Student: The target is a putative pre-16S rRNA nuclease from unclassified Candidatus Dependentiae: MKLLALDLGDQWTGLALSDILYLTARPHKTVPTHALQSTLQEIIASEKIKTIIIGLPITLRGTESAQTNKVQSMKKNLEQQFPAISWILWDERLTSKQATSLKKTRTKEEKLRSHAIAAAFILQSYLDYLQYQKNIAKEST

The starting nanobody is: EVQLVESGGGLVQAGGSLRLSCVASGITISNNLMAWYRQPPGNERDWVATIQFDVPLYADSVKGRFTVSRDNAKNTLYLQMNSLEPEDTATYYCWDANRNIWGQGTLVTVSS

Modelled complex:
């Protein structure tokens, strides 16, 4: 079963998929955010997705954070639409600075690809955490 | 009846230490993305630290002095604060990002 990650944006959402061994995350595509529900229905069925990771932009202020609140509200709505999915929030600051710099692209086509690439960096960060947990468990035995 | 309750605040002299606790009820916080924020008197709320599973992040102003941790068996998030400075005086809030829930806060006063 593959893992799926989302880079949720106001207009565009980037998607990334893992391999079946959970070693590598690859960009999949970018869709309009209003089409996300139908896109997820298709991918969940075809790729047998059970877990979806959502990047969360953590703010420096605990008040009036429109982006953080929007991501949280979208996640809540998605959980209701897809209750069999395990949904994981992942702090975007744990991704590499390369993912952050990709959002400074200049063309529309480059901006669309950057969303899918950002989702891949989010997913790769989660895969690296899973590998770290395996290493700790082996050391504890 | 989901609740986060902070405790452990108080008056401490500069250079001192405190440990804050955030006890969760009505939810299990293990593996949740959680954070500490603080609001200095008359100022906006500022991010202090985040923990995700067992991976922490810190604001530059507290890095090396504060440690965030979680005890899953007690369903409790902690903030160990060492080498406290008067600028650390604030009400400290616990936040669960998964449910977007805040505690009521615990006051820390650092005197010189």

Tutor: All structures and binding outcomes here are computed predictions, with no measurements behind them.

Student: With residues numbered sequentially along each chain, how does the nanobody's L33S/F53L/N98M variant bind compared with the start?

Tutor: It is predicted to bind much more weakly. Originally, L33 in CDR1 rests against target I58 and L89–D91, while F53 in CDR2 meets target I88, W90, Y126 and Y129. The variant cannot be placed reliably, perhaps because serine offers too little nonpolar surface, though three mutations share the result. The start remains the parent.

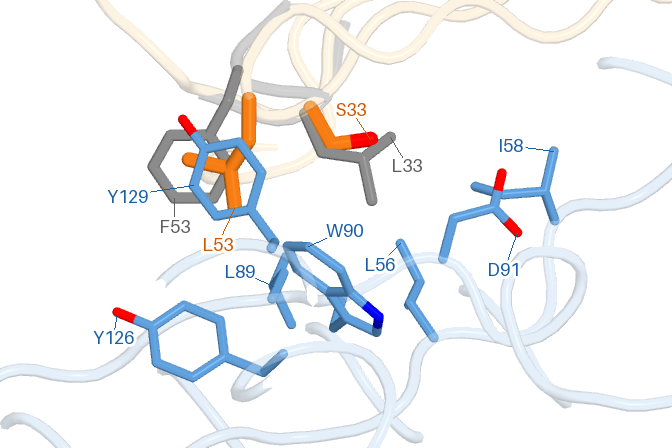
F53L and L33S laid onto the parent's pose, with old side chains gray, new ones orange, and target residues including L89, W90 and Y129 blue. In every panel, a dashed line is a polar contact in that particular model; the text follows the consensus of the predictions, so the two can differ.

Student: Does L33I/V55L strengthen or weaken the complex?

Tutor: It strengthens the modelled complex and becomes the parent. I33 keeps target L89–D91 but loses I58. The longer L55 adds target W90 to L94 and Y129, and binder Q52 gains a hydrogen bond to target L89's backbone. The pair may fit this largely hydrophobic patch better.

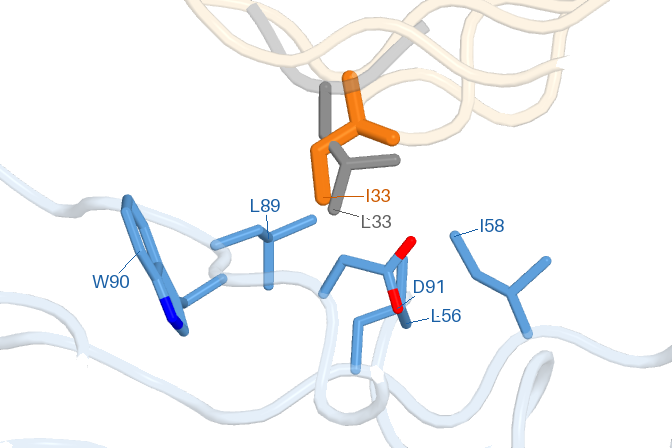
L33I beside target L56, I58 and L89–D91.

Student: How does binding shift, if at all, with Q52I/N98I?

Tutor: Predicted binding drops sharply. The parent's Q52 hydrogen-bonds to the backbone of target L89 and D91, which an isoleucine side chain cannot do. N98's contact with target L89 may also suffer, but no dependable structure emerges.

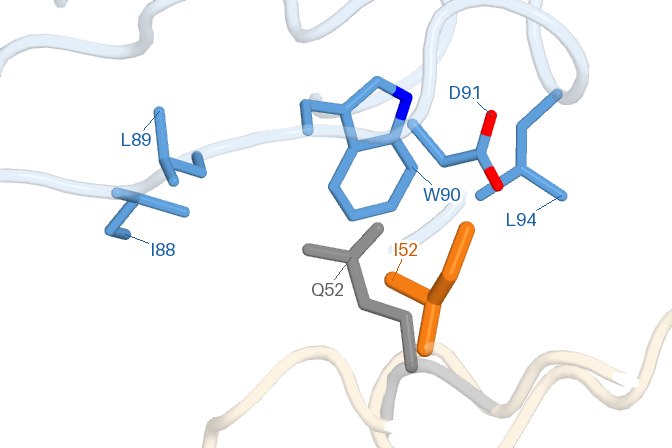
Q52I laid onto the parent's pose near target L89, W90 and D91.

Student: Could Q52L/F53Q weaken the interaction?

Tutor: Yes, it is expected to weaken it greatly, leaving the binding mode uncertain. Leucine cannot supply Q52's hydrogen bonds either, and glutamine at 53 puts a polar group where a ring lies against target W90 and Y129.

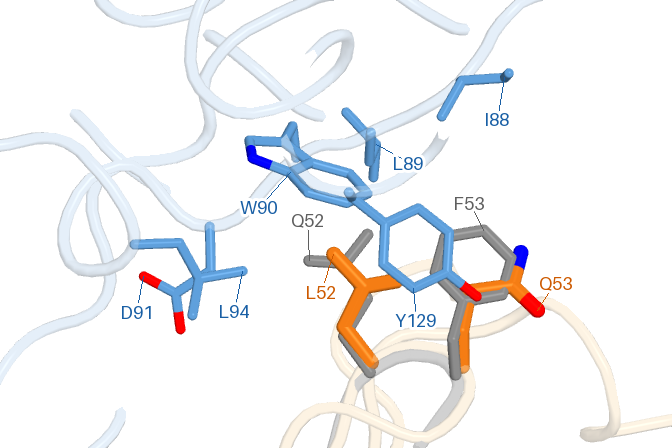
Q52L and F53Q near target L89–D91 and Y129.

Student: Is complex formation favoured or disfavoured by Q52K/N100L?

Tutor: Strongly disfavoured in the prediction, with no convincing placement. Lysine can donate hydrogen bonds, but its longer, charged side chain probably cannot mimic glutamine's amide. N100L also alters a contact with target Q72.

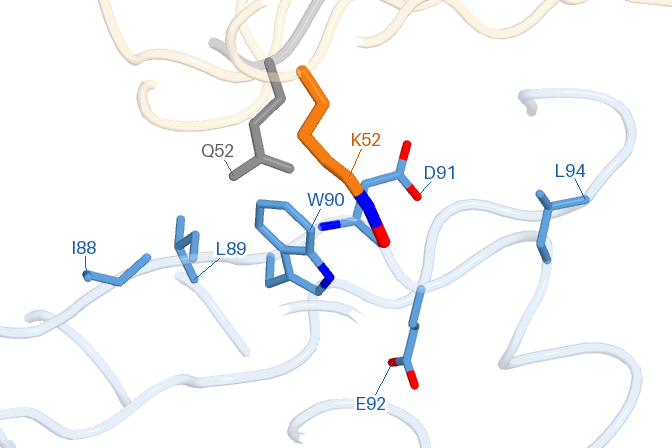
Q52K beside target L89, D91 and E92.

Student: Describe how Q52P/D54N binds compared with the parent.

Tutor: Its computed binding is far weaker, and its orientation unresolved. Proline removes Q52's amide and may distort CDR2. D54 only grazes target Y129, Y132 and Q133, making it the less obvious suspect.

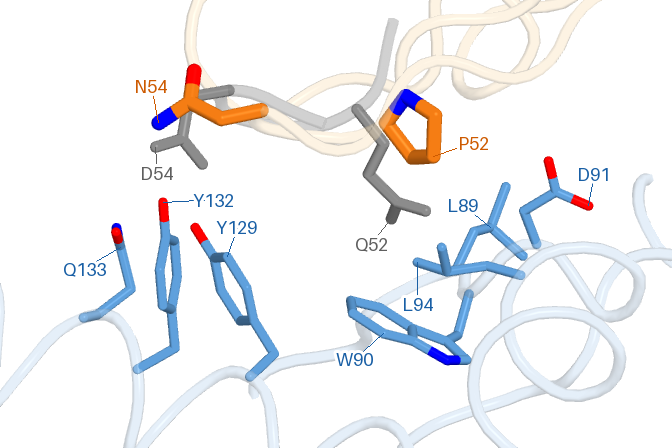
Q52P and D54N near target L89, D91, Y129 and Q133.

Student: Does T50D/W95M/A97N strengthen or weaken the complex?

Tutor: It greatly weakens the predicted complex, and no clear arrangement remains. In the parent, T50 hydrogen-bonds to target R93, W95 covers target I58 and T68, and A97's backbone bonds to target Q72. Aspartate could pair with arginine, but losing tryptophan's broad surface may outweigh that.

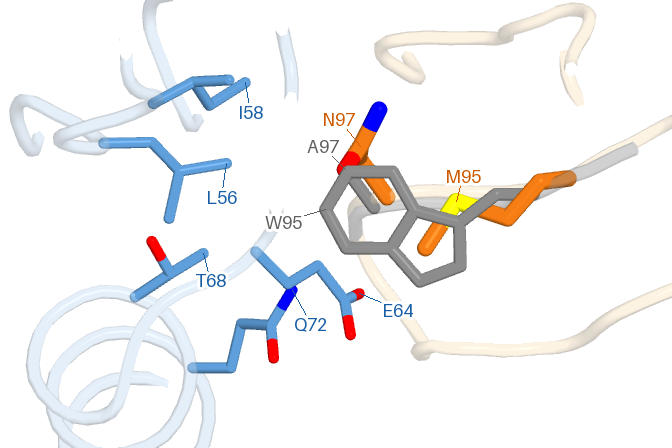
A97N and W95M near target I58, T68 and Q72.

Student: Which way, if any, does I33L/L57D/N98Y shift binding?

Tutor: Downward, in the model. Y98 gains hydrogen bonds with target K75 and E79, but D57 gives up leucine's packing against target R93 and L94 and forms no salt bridge. That loss, or the return to L33, may outweigh the new bonds.

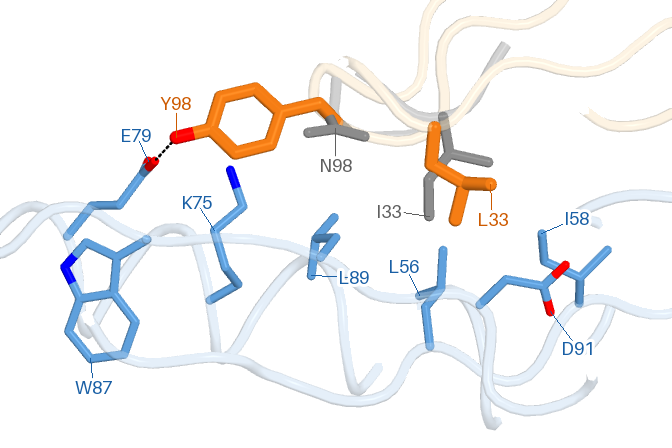
I33L and N98Y near target I58, K75, E79 and L89.

Student: Could T50S/F53L/R99N weaken the interaction?

Tutor: Unlikely; it is predicted to strengthen it, and this variant becomes the parent. S50 keeps the hydrogen bond to target R93, L53 still meets target W90 and Y129, and position 99 makes no lasting contact either way. Binder W102 moves from target G62 to T63, while binder Y37 loses some packing. These contacts don't explain the gain.

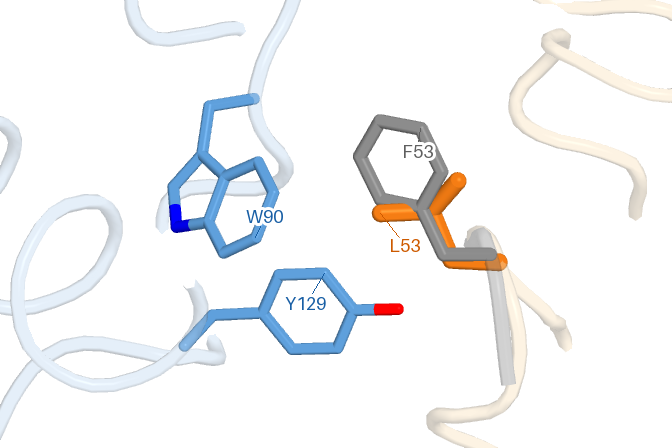
F53L beside target W90 and Y129.

Student: Is complex formation favoured or disfavoured by S50N/L55V/N98W?

Tutor: Heavily disfavoured, by prediction, with no trustworthy structure to inspect. Valine may lose L55's reach to target W90, asparagine may disturb the bond to target R93, and tryptophan may crowd target L89. This step cannot separate those possibilities.

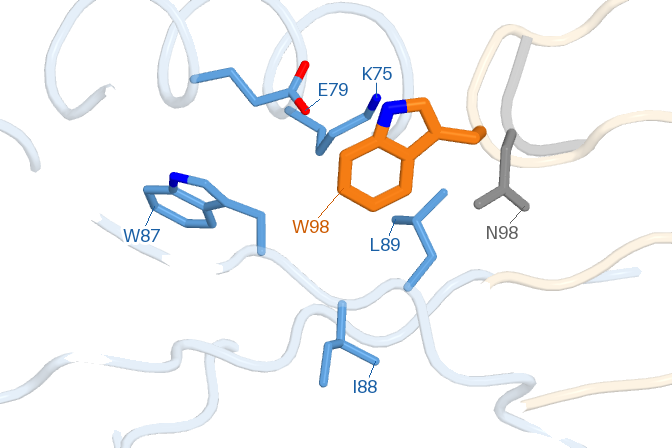
N98W near target K75, W87 and L89.

Student: How does I33V/N98G bind relative to the parent?

Tutor: Much more weakly, as modelled. I33 nestles against target L56 and L89–D91, and N98 against target L89, whereas their smaller replacements only brush the surface. Binder Q52 and R45 also lose hydrogen bonds to target L89 and G62, respectively. The packing may help hold those bonds in place.

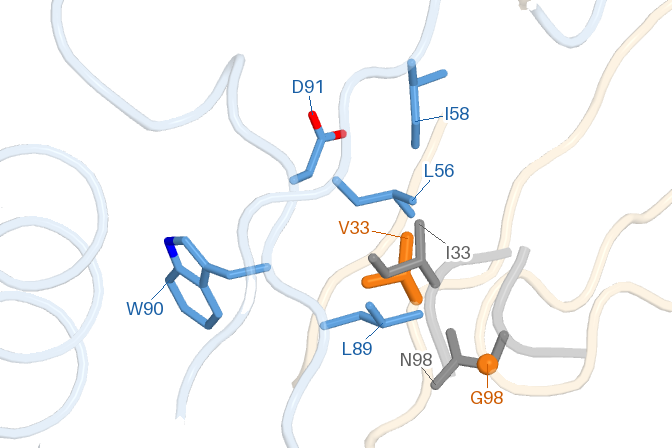
I33V and N98G with target L56, I58 and L89–D91.

Student: Does L53E/L57Q/A97V strengthen or weaken the complex?

Tutor: It is expected to weaken it substantially. Q57 adds a hydrogen bond to target D91, and V97 reaches target L56 and I58, but binder I33 and W95 lose those same partners. E53 also loses target W90, suggesting that a charge suits this aromatic patch poorly.

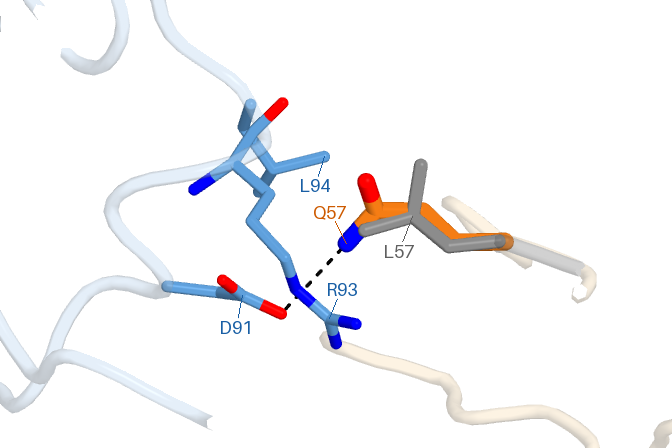
L57Q beside target D91, R93 and L94.

Student: Can you tell me how binding shifts with L57F/N100R?

Tutor: Computed binding falls steeply. F57 retains target R93 and L94. R100 still meets target Q72 but loses asparagine's hydrogen bond to target E64, despite their opposite charges. Binder W95 and W102 lose target T68 and T63, so the bulkier residues may unsettle the fit.

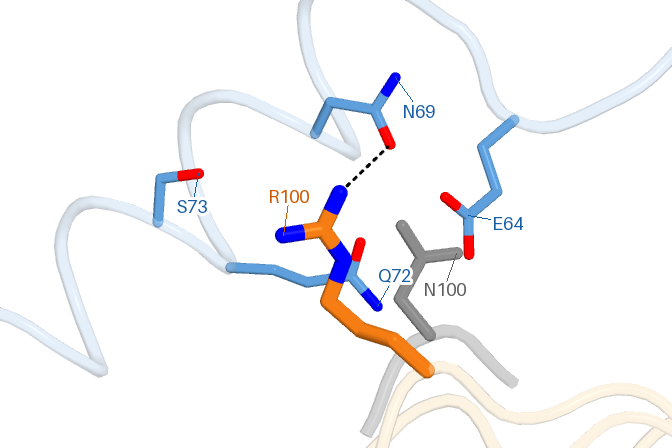
N100R near target E64, N69 and Q72.

Student: Could L53F/L57D/N98F weaken the interaction?

Tutor: Yes, the model has it much weaker. F53 adds target Y126, and F98 adds target K75 and W87, but D57 scarcely reaches target R93, and binder L55 loses target W90 and L94. Again, gains elsewhere apparently cannot replace the packing around target L94.

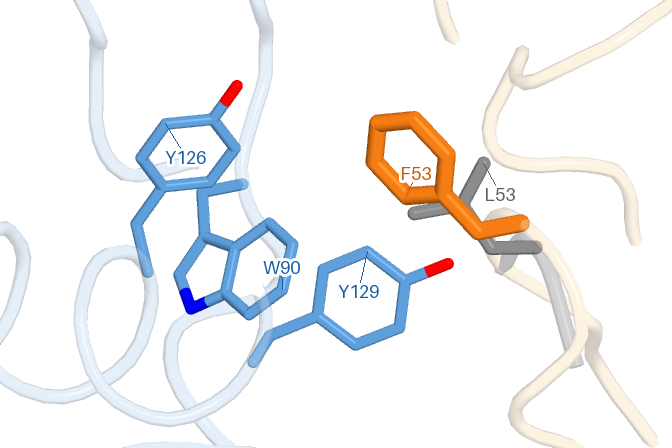
L53F beside target W90, Y126 and Y129.

Student: Is complex formation favoured or disfavoured by I33L/N100D?

Tutor: It is predicted to be strongly disfavoured. L33 gains target I58 but loses W90 and D91. D100 loses the hydrogen bond to target E64, plausibly through charge repulsion, and binder R45's backbone bond to target G62 disappears.

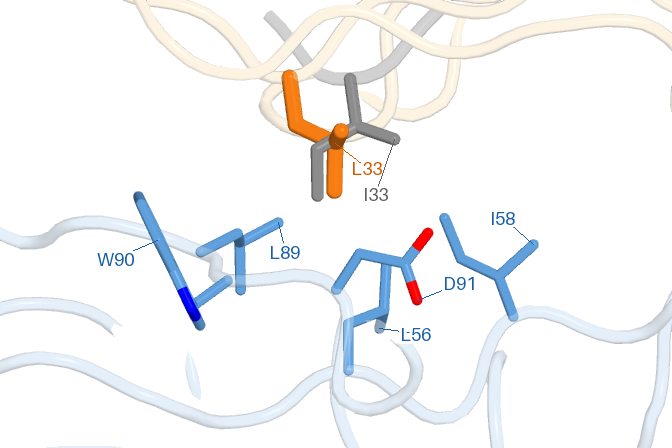
I33L near target L56, I58 and L89–D91.

Student: Describe how Q52T/W95N/N100H binds compared with the parent.

Tutor: Its modelled binding is weaker. T52 touches target W90 and L94 but lacks glutamine's bonds to the target backbone, and N95 gives up target I58 and T68. H100 contacts target E64 and hydrogen-bonds to target Q72, which may partly compensate.

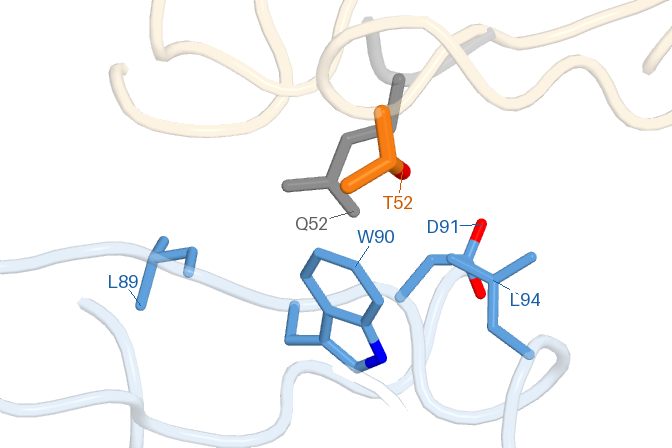
Q52T beside target L89–D91 and L94.

Student: Does L53G/D54N/L57R strengthen or weaken the complex?

Tutor: It weakens the predicted complex considerably. Glycine removes the packing against target W90 and Y129, and N54 loses aspartate's hydrogen bond to that tyrosine. R57 bonds to target R93's backbone but brings two positive charges close, while binder S50 loses its bond to that arginine.

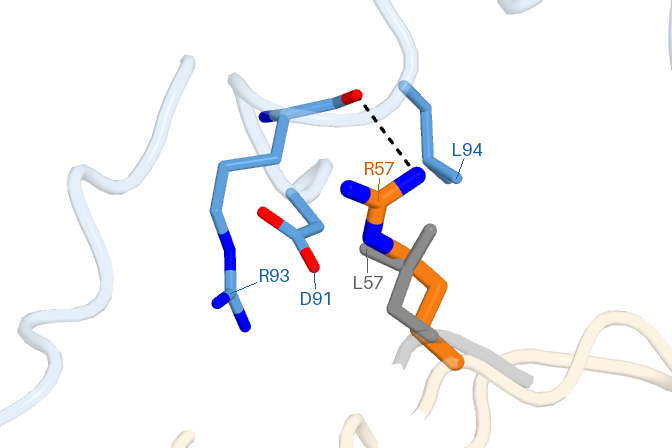
L57R near target D91, R93 and L94.

Student: Which design is best overall?

Tutor: The one carrying L33I, T50S, F53L, V55L and R99N, which is predicted to bind far better than the start, with moderate confidence in its interface: EVQLVESGGGLVQAGGSLRLSCVASGITISNNIMAWYRQPPGNERDWVASIQLDLPLYADSVKGRFTVSRDNAKNTLYLQMNSLEPEDTATYYCWDANNNIWGQGTLVTVSS

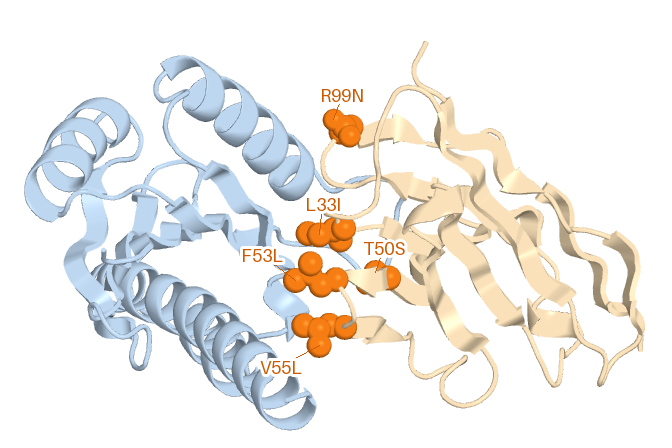
The final complex, with the target pale blue, the binder pale orange, and side chains differing from the start as orange spheres.

Student: What does this target want from a binder?

Tutor: The predictions favour well-fitted aliphatic side chains: isoleucine at 33 against target L56 and L89–D91, and leucines at 53, 55 and 57 across target W90, R93, L94 and Y129. W95 supplies a broad ring over target I58 and T68.

They also favour neutral polar groups: Q52 for the target strand's backbone, a small hydroxyl at 50 for target R93, and N100 for target E64. Framework residues Y37, R45 and W47 bond to the backbone of the target's T59–G62 loop, and binder D46 pairs with target R61, though none of these four is varied.

Designs fare worse when they replace Q52 or W95, shrink 33, or put charges at 53, 57 or 100, and bulky rings at 98 rescue none. Every step combines mutations, so each single-position preference remains an inference.